# Designing a nanobody against a DUF4258 domain-containing protein

Target, a DUF4258 domain-containing protein from a Verrucomicrobiota bacterium: MKPVYFSHHVAQRMIERGTNRQELERAIRHGRQVPAKAGKVAFRLNLRFEQIWKGKYYGTKQVMAVVSEKADRFVVVTALTFYF

Starting nanobody, numbered sequentially rather than by an antibody scheme: QVQLVESGGGSVQAGGSLRLSCAASGSVSSIDIMAWFRQAPGKGREGVAVINDEPLYRDAVKGRFTISQDNAKNTLYLQMNSLKPEDTAMYYCAAIDLDRVADSGDFEDYINYWGQGTQVTVSS

The two are predicted to dock like this:
């Protein structure tokens, strides 16, 4: 199982987008792989949310890790959230 | 450069159906994710559905709306059934290039390309 590395930039963005290392690692390990271009892969996971985010109620949060896959590791280069 | 053009909006009575289309042109190979947003009068723009292999929907539209994509034609669709007056809004096609996602914000702020919108009006 390849270790997962987070760039410094991504660590700051996770808080802004309401996600964390554990959710993104869970997406990489147990989520669905989706196509991405230019030597990257993306992994997504739908999470039950049922909370307020920035003044609006959302039932579901999807987290997405965009990674650069190396021979020996995943490097997370972008983290996204989708609130629904 | 990507251009998105929506069509299929209009006026319909509650309970009716509409099918929205969004044709993508230009550098379409740069598009990774497509979505529909909507903006009701006096409200902020909100995500309705996203597709990046499997669709995800806002709770208010689950079971009534279906997002789909024809990759051969670079076209995104939104089938809207059982329409309600609260679905009245300007509907926007949206696309994300994962290589160009903004460093801040969330879902609406990830969007690299917007269509001009198509109006949907549902009367009771």
């Amino acid at each position: 199982m390849k270790p997962v590395y987070f760039s410094h930039h991504v660590a700051q963005r996770m808080i802004e987008r309401g996600t964390n290392r554990q959710e993104l690692e869970r997406a990489i390990r147990h989520g669905r792989q989706v196509p991405a271009k230019a030597g990257k892969v993306a992994f997504r996971l739908n999470l039950r949310f049922e909370q307020i985010w920035k003044g609006k109620y959302y039932g579901t949060k999807q987290v997405m890790a965009v990674v650069s896959e190396k021979a020996d590791r995943f490097v997370v280069v972008t983290a996204l959230t989708f609130y629904f | 450069q990507v251009q998105l053009v929506e069509s299929g909006g209009g006026s319909v009575q509650a309970g009716g159906s509409l099918r929205l289309s969004c044709a993508a042109s230009g550098s379409v190979s740069s598009i990774d994710i497509m979505a529909w947003f909507r903006q009701a009068p006096g409200k902020g723009r909100e995500g309705v559905a996203v597709i990046n292999d499997e669709p995800l929907y806002r709770d208010a539209v689950k079971g009534r709306f279906t997002i789909s994509q024809d990759n051969a034609k670079n076209t995104l669709y939104l089938q809207m059934n059982s329409l309600k007056p609260e679905d009245t809004a300007m509907y926007y096609c949206a696309a994300i290039d994962l290589d160009r996602v903004a460093d801040s914000g969330d879902f609406e702020d990830y969007i690299n390309y917007w269509g001009q919108g198509t109006q949907v009006t549902v009367s009771s």

All structures and binding outcomes here come from computer prediction, not from measurement.

## Round 1

Do I33L and F107Y together improve, impair or maintain binding? They likely impair it.

In the starting nanobody, our first working design, I33 in CDR1 rests against target M64, and F107 in CDR3 lies on target F82 and F84. One change moves a side-chain branch and the other adds a hydroxyl. Modest as both look, the variant cannot be placed reliably on the target, so contacts cannot explain the loss. Neither is kept.

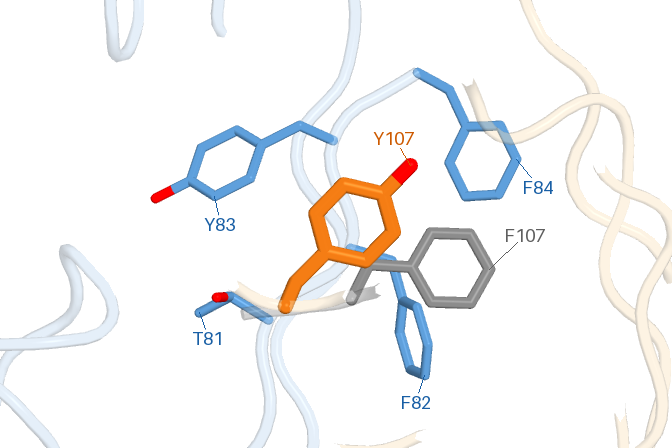
F107Y beside target T81, F82, Y83 and F84, with the old side chain gray, the new one orange and target residues blue. The close-ups each come from a single predicted structure, whose polar contacts are dashed; the text follows the consensus of the predictions, so the two can differ.

## Round 2

Following Y57L, how does the nanobody compare with the working design? It is predicted to bind comparably.

Tyrosine and leucine at this CDR2 position both only graze target F84, which suggests that the ring contributes little to the interface. The working design retains Y57.

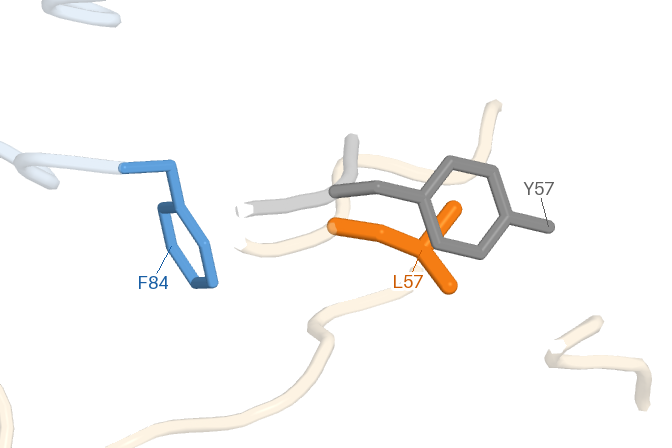
Y57L near target F84.

## Round 3

If we introduce D32Y, does predicted binding go down? Yes, it drops.

D32 in CDR1 forms a salt bridge with K37 on a target loop. Tyrosine spreads across target P35, A36 and K37 but has no charge to pair with the lysine. Binder S30 and D97 also lose their backbone hydrogen bond and salt bridge, respectively, to K37. Broader packing apparently cannot replace this polar network, and D32 stays.

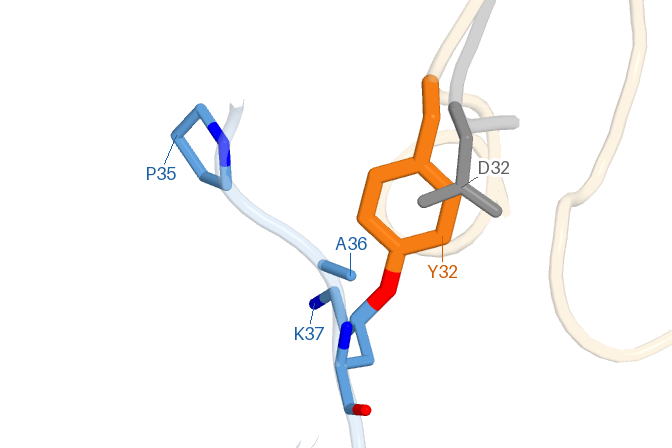
D32Y with target P35, A36 and K37.

## Round 4

What is the verdict on L56F with F107M? Unfavorable: weaker binding is predicted.

L56 in CDR2 fits against target T60, Q62 and F84. Phenylalanine trades Q62 for N46, and binder N52 loses its hydrogen bond to Q62. Meanwhile, M107 keeps target F82 but lets go of F84. Binder N52 and E54 find new contacts, yet the net result is a loss that either change could cause. Both are dropped.

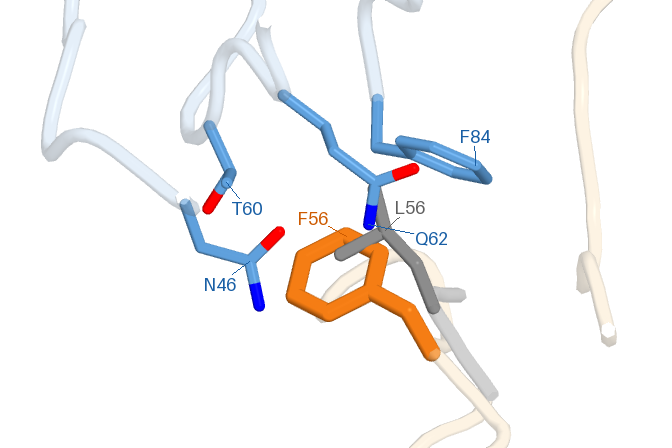
L56F among target N46, T60, Q62 and F84.

## Round 5

Do Y57D and Y110F leave binding unchanged? No, predicted binding falls sharply.

Y110 in CDR3 lies against target R17, L80, T81 and F82, and hydrogen-bonds to both the backbone and side chain of T81. Phenylalanine lacks its hydroxyl, while binder D57 introduces a charge near target F84. Since position 57 tolerates leucine, the missing hydroxyl is a plausible cause, but the charge may also hurt, and there is no dependable pose to inspect. The pair is discarded.

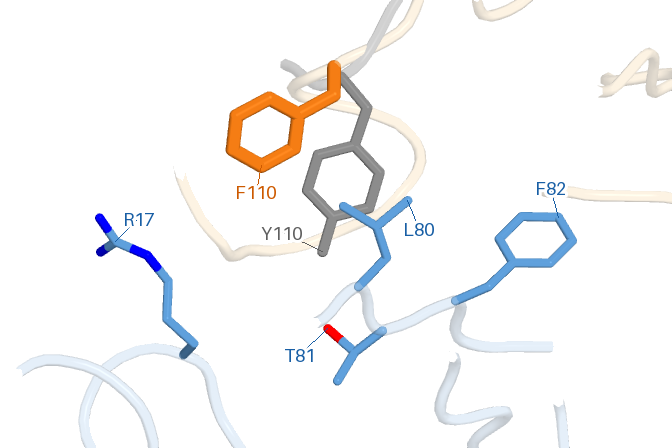
Y110F with target R17, L80, T81 and F82.

## Round 6

Does combining I33L with Y110L improve, impair or maintain binding? It likely impairs it severely.

Leucine removes both the ring and the hydroxyl that binder Y110 presents to the target strand around T81, while I33L reshapes the side chain facing target M64. Again the predicted placement is too uncertain to show which loss matters. Neither change goes forward.

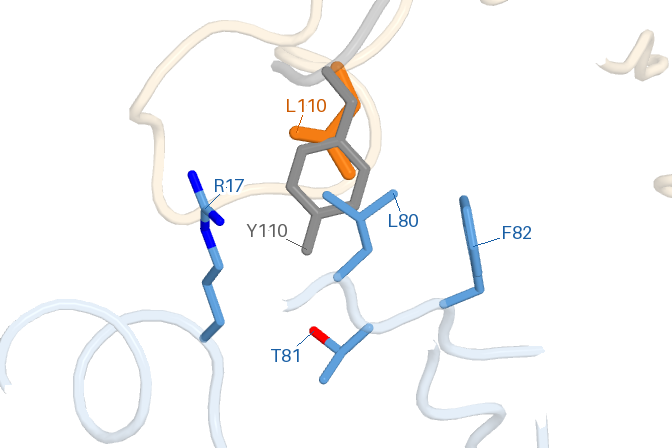
Y110L with target R17, L80, T81 and F82.

## Round 7

With D97Y and F107Y, how does the nanobody compare with the working design? It is expected to bind worse.

D97 in CDR3 supplies another salt bridge to target K37, which tyrosine cannot form. F107Y again adds a polar tip where the binder meets target F82 and F84. Both are conceivable liabilities, but no trustworthy complex emerges to separate them. The working design stands.

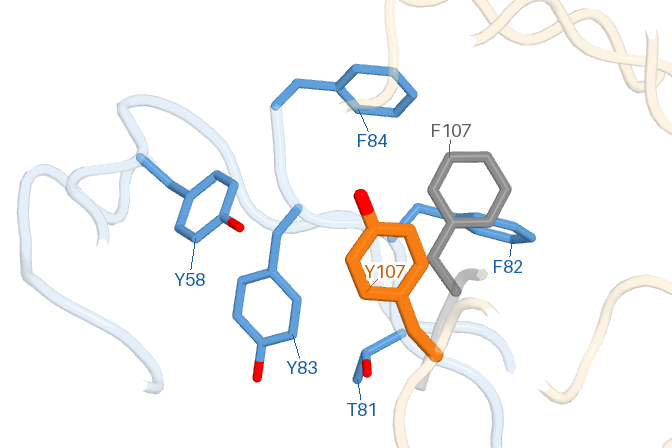
F107Y with target Y58, T81, F82, Y83 and F84.

## Round 8

If we introduce V50L, does predicted binding go down? No, it goes up.

V50 in CDR2 reaches only target F84. Leucine, one carbon larger, touches F82 as well. These phenylalanines lie two apart on a strand and so point the same way, and leucine probably covers their shared hydrophobic surface more fully. V50L joins the working design.

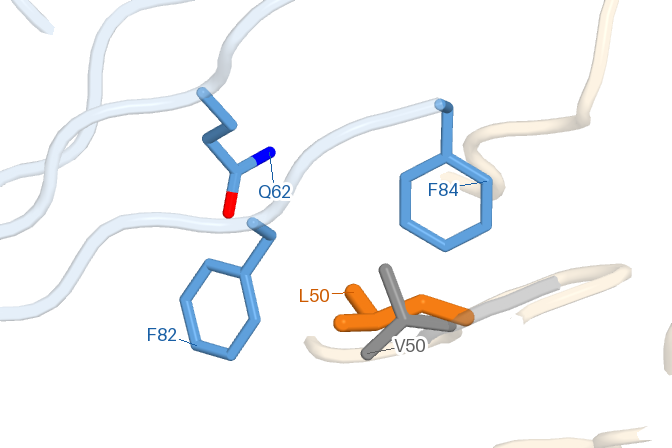
V50L with target Q62, F82 and F84.

## Round 9

What is the verdict on F107Y with Y110W? Unfavorable: the model predicts weaker binding.

Binder Y107 leaves target F82 and F84 for Y83, where it packs and hydrogen-bonds to the backbone. W110 still touches target R17 and L80, but loses F82 and both hydrogen bonds to T81, which it now merely leans on. Binder G105 also loses its backbone bond to R17. Two ring contacts with F82 disappear at once, which may explain the decline. Neither change is kept.

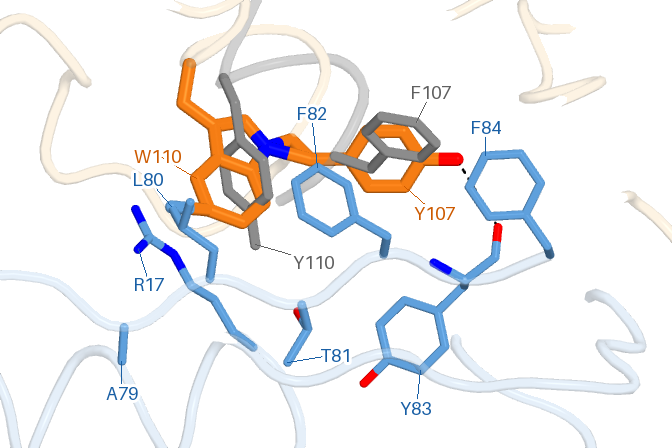
Y110W and F107Y with target R17, L80, T81, F82, Y83 and F84.

## Round 10

Do G105E and D106W leave binding unchanged? No, predicted binding goes down.

In CDR3, G105 makes a backbone hydrogen bond to target R17, while D106 hydrogen-bonds to target W53 and pairs with target K54. W106 only packs against that lysine. E105 takes over the salt bridge but brings its negative charge close to target E16. Binder S104 picks up a bond to R17, while D103 loses its backbone bond to target R13. Relocating the acid seems a poor trade, and both changes are dropped.

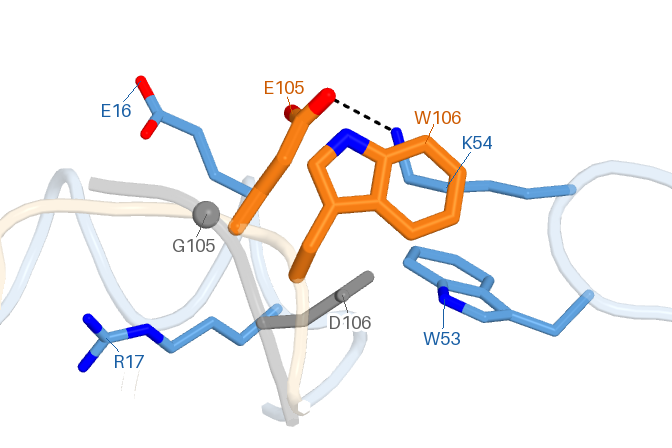
G105E and D106W with target E16, R17, W53 and K54.

## Round 11

Do D53Q and F107M improve, impair or maintain binding? They likely improve it.

Binder D53 in CDR2 gives up salt bridges to target R32 and R44, and the longer, neutral glutamine settles against target V34 and P35. M107 keeps F82 and exchanges F84 for Y83, while binder I33 now reaches F82 too. In CDR3, D103 and G105 lose backbone bonds to the target helix, and S104 gains one.

Better packing may outweigh the lost charge pairs, though neither change can be credited alone. The result also hints that L56F was the problem in round 4, albeit in a different background. Both changes enter the working design.

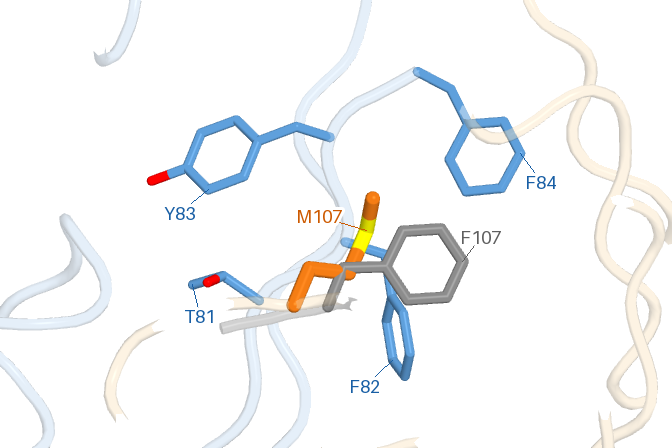
F107M with target T81, F82, Y83 and F84.

## Round 12

Following M107F and Y110Q, how does the nanobody compare with the working design? It is predicted to bind worse.

The restored F107 touches target F82, Y83 and F84, adding F84 to methionine's contacts. Binder Q110 still lies against target R17 and L80 and bonds to the T81 backbone, but loses the packing on F82 and the other hydrogen bonds to R17 and T81. That makes Y110Q the likelier culprit, although the reversal at 107 may contribute. M107 and Y110 stay.

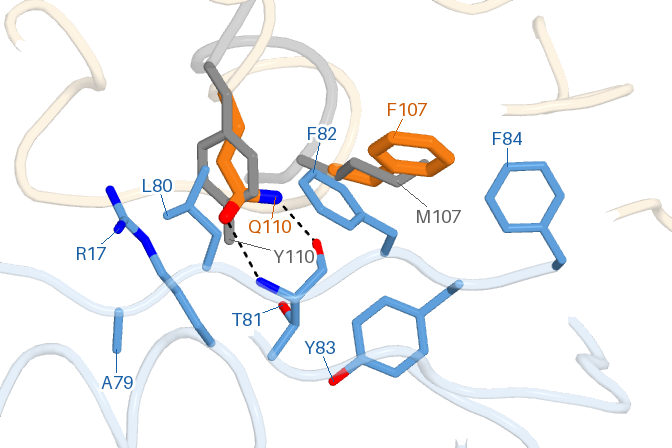
Y110Q and M107F with target R17, L80, T81, F82, Y83 and F84.

## Round 13

If we introduce L50V and N52T, does predicted binding go down? Yes, it drops.

Binder V50 once more falls short of target F82, consistent with round 8. In CDR2, T52 keeps the backbone bond to target R44 and the bond to Q62, and packs against Q62 and M64, but loses asparagine's second bond to R44. Binder I33 also slips off F82, and Q53 off V34 and P35. Reversing a known gain could account for the result, so threonine's own effect is unclear. Both are discarded.

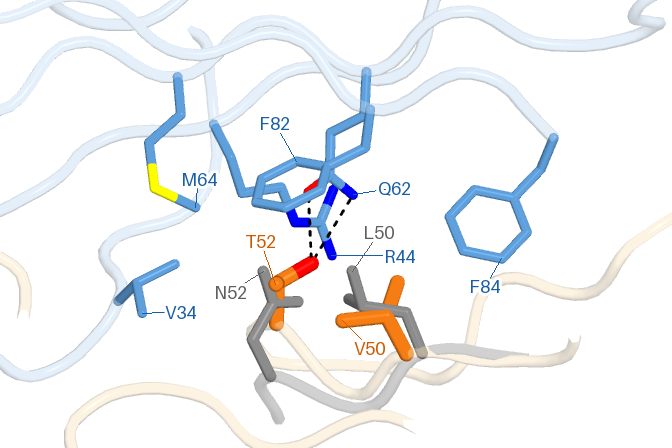
N52T and L50V with target V34, R44, Q62, M64, F82 and F84.

## Round 14

What is the verdict on S30K with L50F? Strongly unfavorable: much weaker binding is predicted.

Position 30 in CDR1 keeps its backbone hydrogen bond to target K37, and F50 touches F82 and F84 as leucine does, so the direct contacts explain little. Elsewhere, binder I33, Q53 and M107 lose target F82, P35 and Y83, respectively. The larger ring may crowd the interface, or a lysine may be unwelcome near K37. Neither change survives.

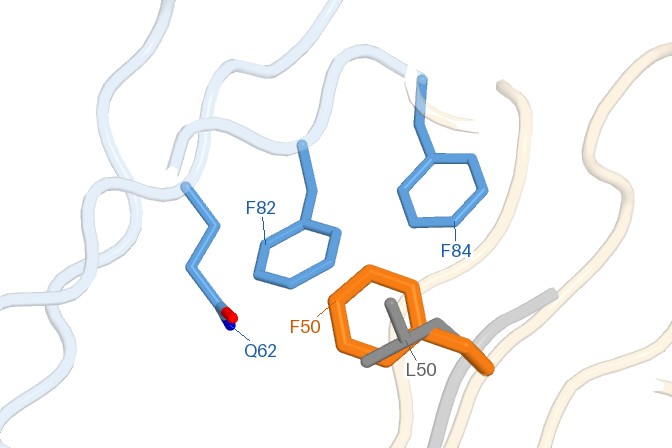
L50F with target Q62, F82 and F84.

## Round 15

Do A102G and S104G leave binding unchanged? No, predicted binding goes up.

Both CDR3 positions bond to target R17 through the backbone, before and after losing their side chains. Around them, binder D103 swaps its salt bridge with target R13 for a backbone bond, M107 moves from Y83 to F84, and Y110 gains packing on T81 while losing its hydrogen bond to R17. Glycine allows more backbone angles and may let the loop sit more comfortably against the helix. Their separate effects are unknown, and both join the working design.

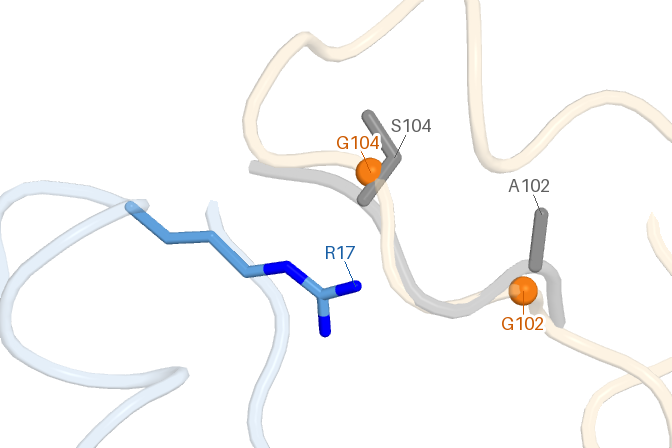
S104G and A102G beside target R17.

## Round 16

Do G104R and M107E improve, impair or maintain binding? They likely impair it greatly.

Binder R104 loses the backbone bond to target R17 and only brushes R13 and E16. E107 abandons target F82 and F84 and scarcely reaches K54 and Y58, while binder D106 loses its salt bridge to K54. A bulky positive residue probably suits the arginine-bearing helix as poorly as an acid suits the aromatic patch. Both changes are dropped.

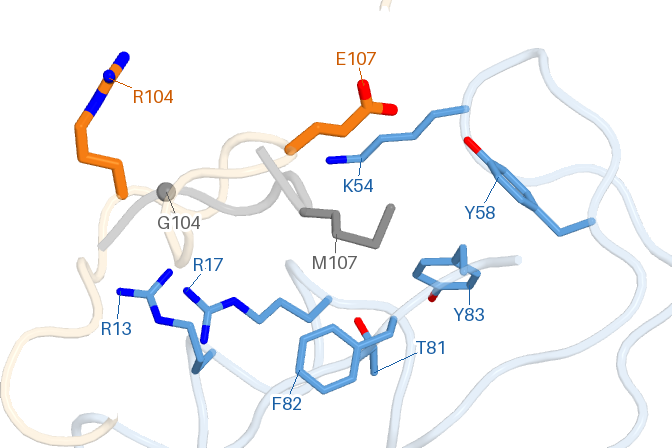
M107E and G104R with target R13, R17, K54, Y58, T81, F82 and Y83.

## Round 17

Following L56S, how does the nanobody compare with the working design? It is expected to bind worse.

Serine gains hydrogen bonds to target R44 and Q62 and still touches F84, but gives up leucine's packing on T60 and Q62. Binder I33 also loses target F82, and the backbone bond to R44 passes from binder N52 to E54. The new polar contacts apparently do not repay the lost hydrophobic bulk, so L56 stays.

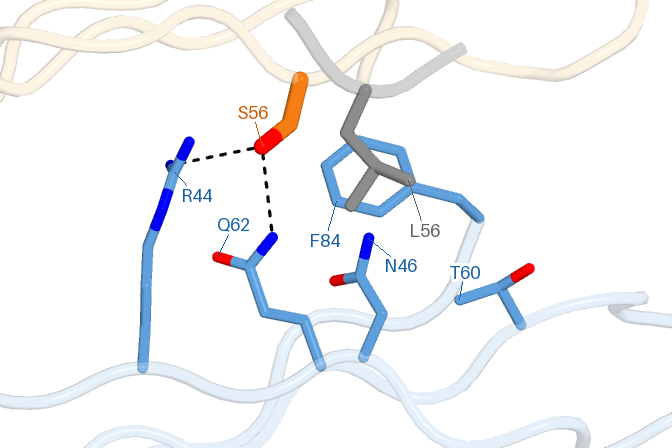
L56S with target R44, N46, T60, Q62 and F84.

## The best design and what the target wants

The best design is the working design from round 15, carrying V50L, D53Q, A102G, S104G and F107M. It has a confidently modelled interface and is predicted to bind far better than the starting nanobody.

Final sequence: QVQLVESGGGSVQAGGSLRLSCAASGSVSSIDIMAWFRQAPGKGREGVALINQEPLYRDAVKGRFTISQDNAKNTLYLQMNSLKPEDTAMYYCAAIDLDRVGDGGDMEDYINYWGQGTQVTVSS

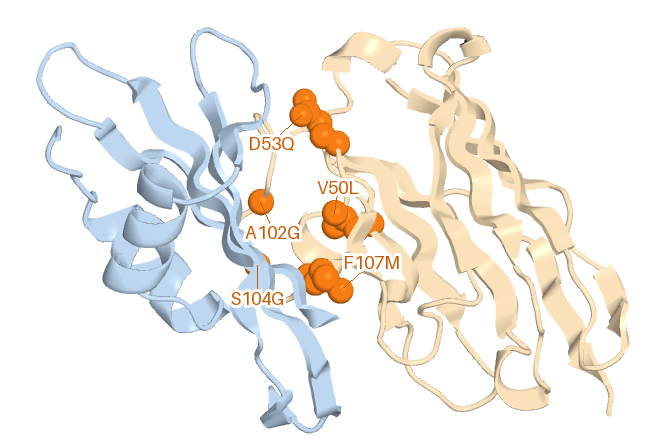
The final complex, with the target pale blue, the binder pale orange and the side chains that differ from the start shown as orange spheres.

The predictions favor hydrophobic cover for the target's strands. Binder I33, L50, L56, I96 and M107 gather on target F82 and F84, while L98 covers M64 and V66, and V101 covers L80. Leucine does best among the residues tried at 50 and 56. Smaller side chains lose packing there, and phenylalanine appears only in weaker pairs. Position 107 accepts methionine or phenylalanine, whereas every variant with tyrosine or glutamate there fares worse.

At binder position 110 they favor tyrosine, which both packs along target L80 to F82 and hydrogen-bonds to T81. Every replacement accompanies a predicted loss, though always alongside another change.

Around the edges, the predictions favor keeping binder acids facing target bases: D32, D97 and D99 at K37, D99 also at K40, E54 at R32 and R44, and D106 at K54. Position 53 can give up its charge, with glutamine resting on target V34 and P35. At the target helix, they favor glycines at 102 and 104, in a loop that meets R13 and R17 through its backbone.

The changes to avoid, on these predictions, are aromatic replacements for the acids facing target K37 and K54, bulky or charged additions beside the helix, and polar substitutions that give up hydrophobic packing on the strands.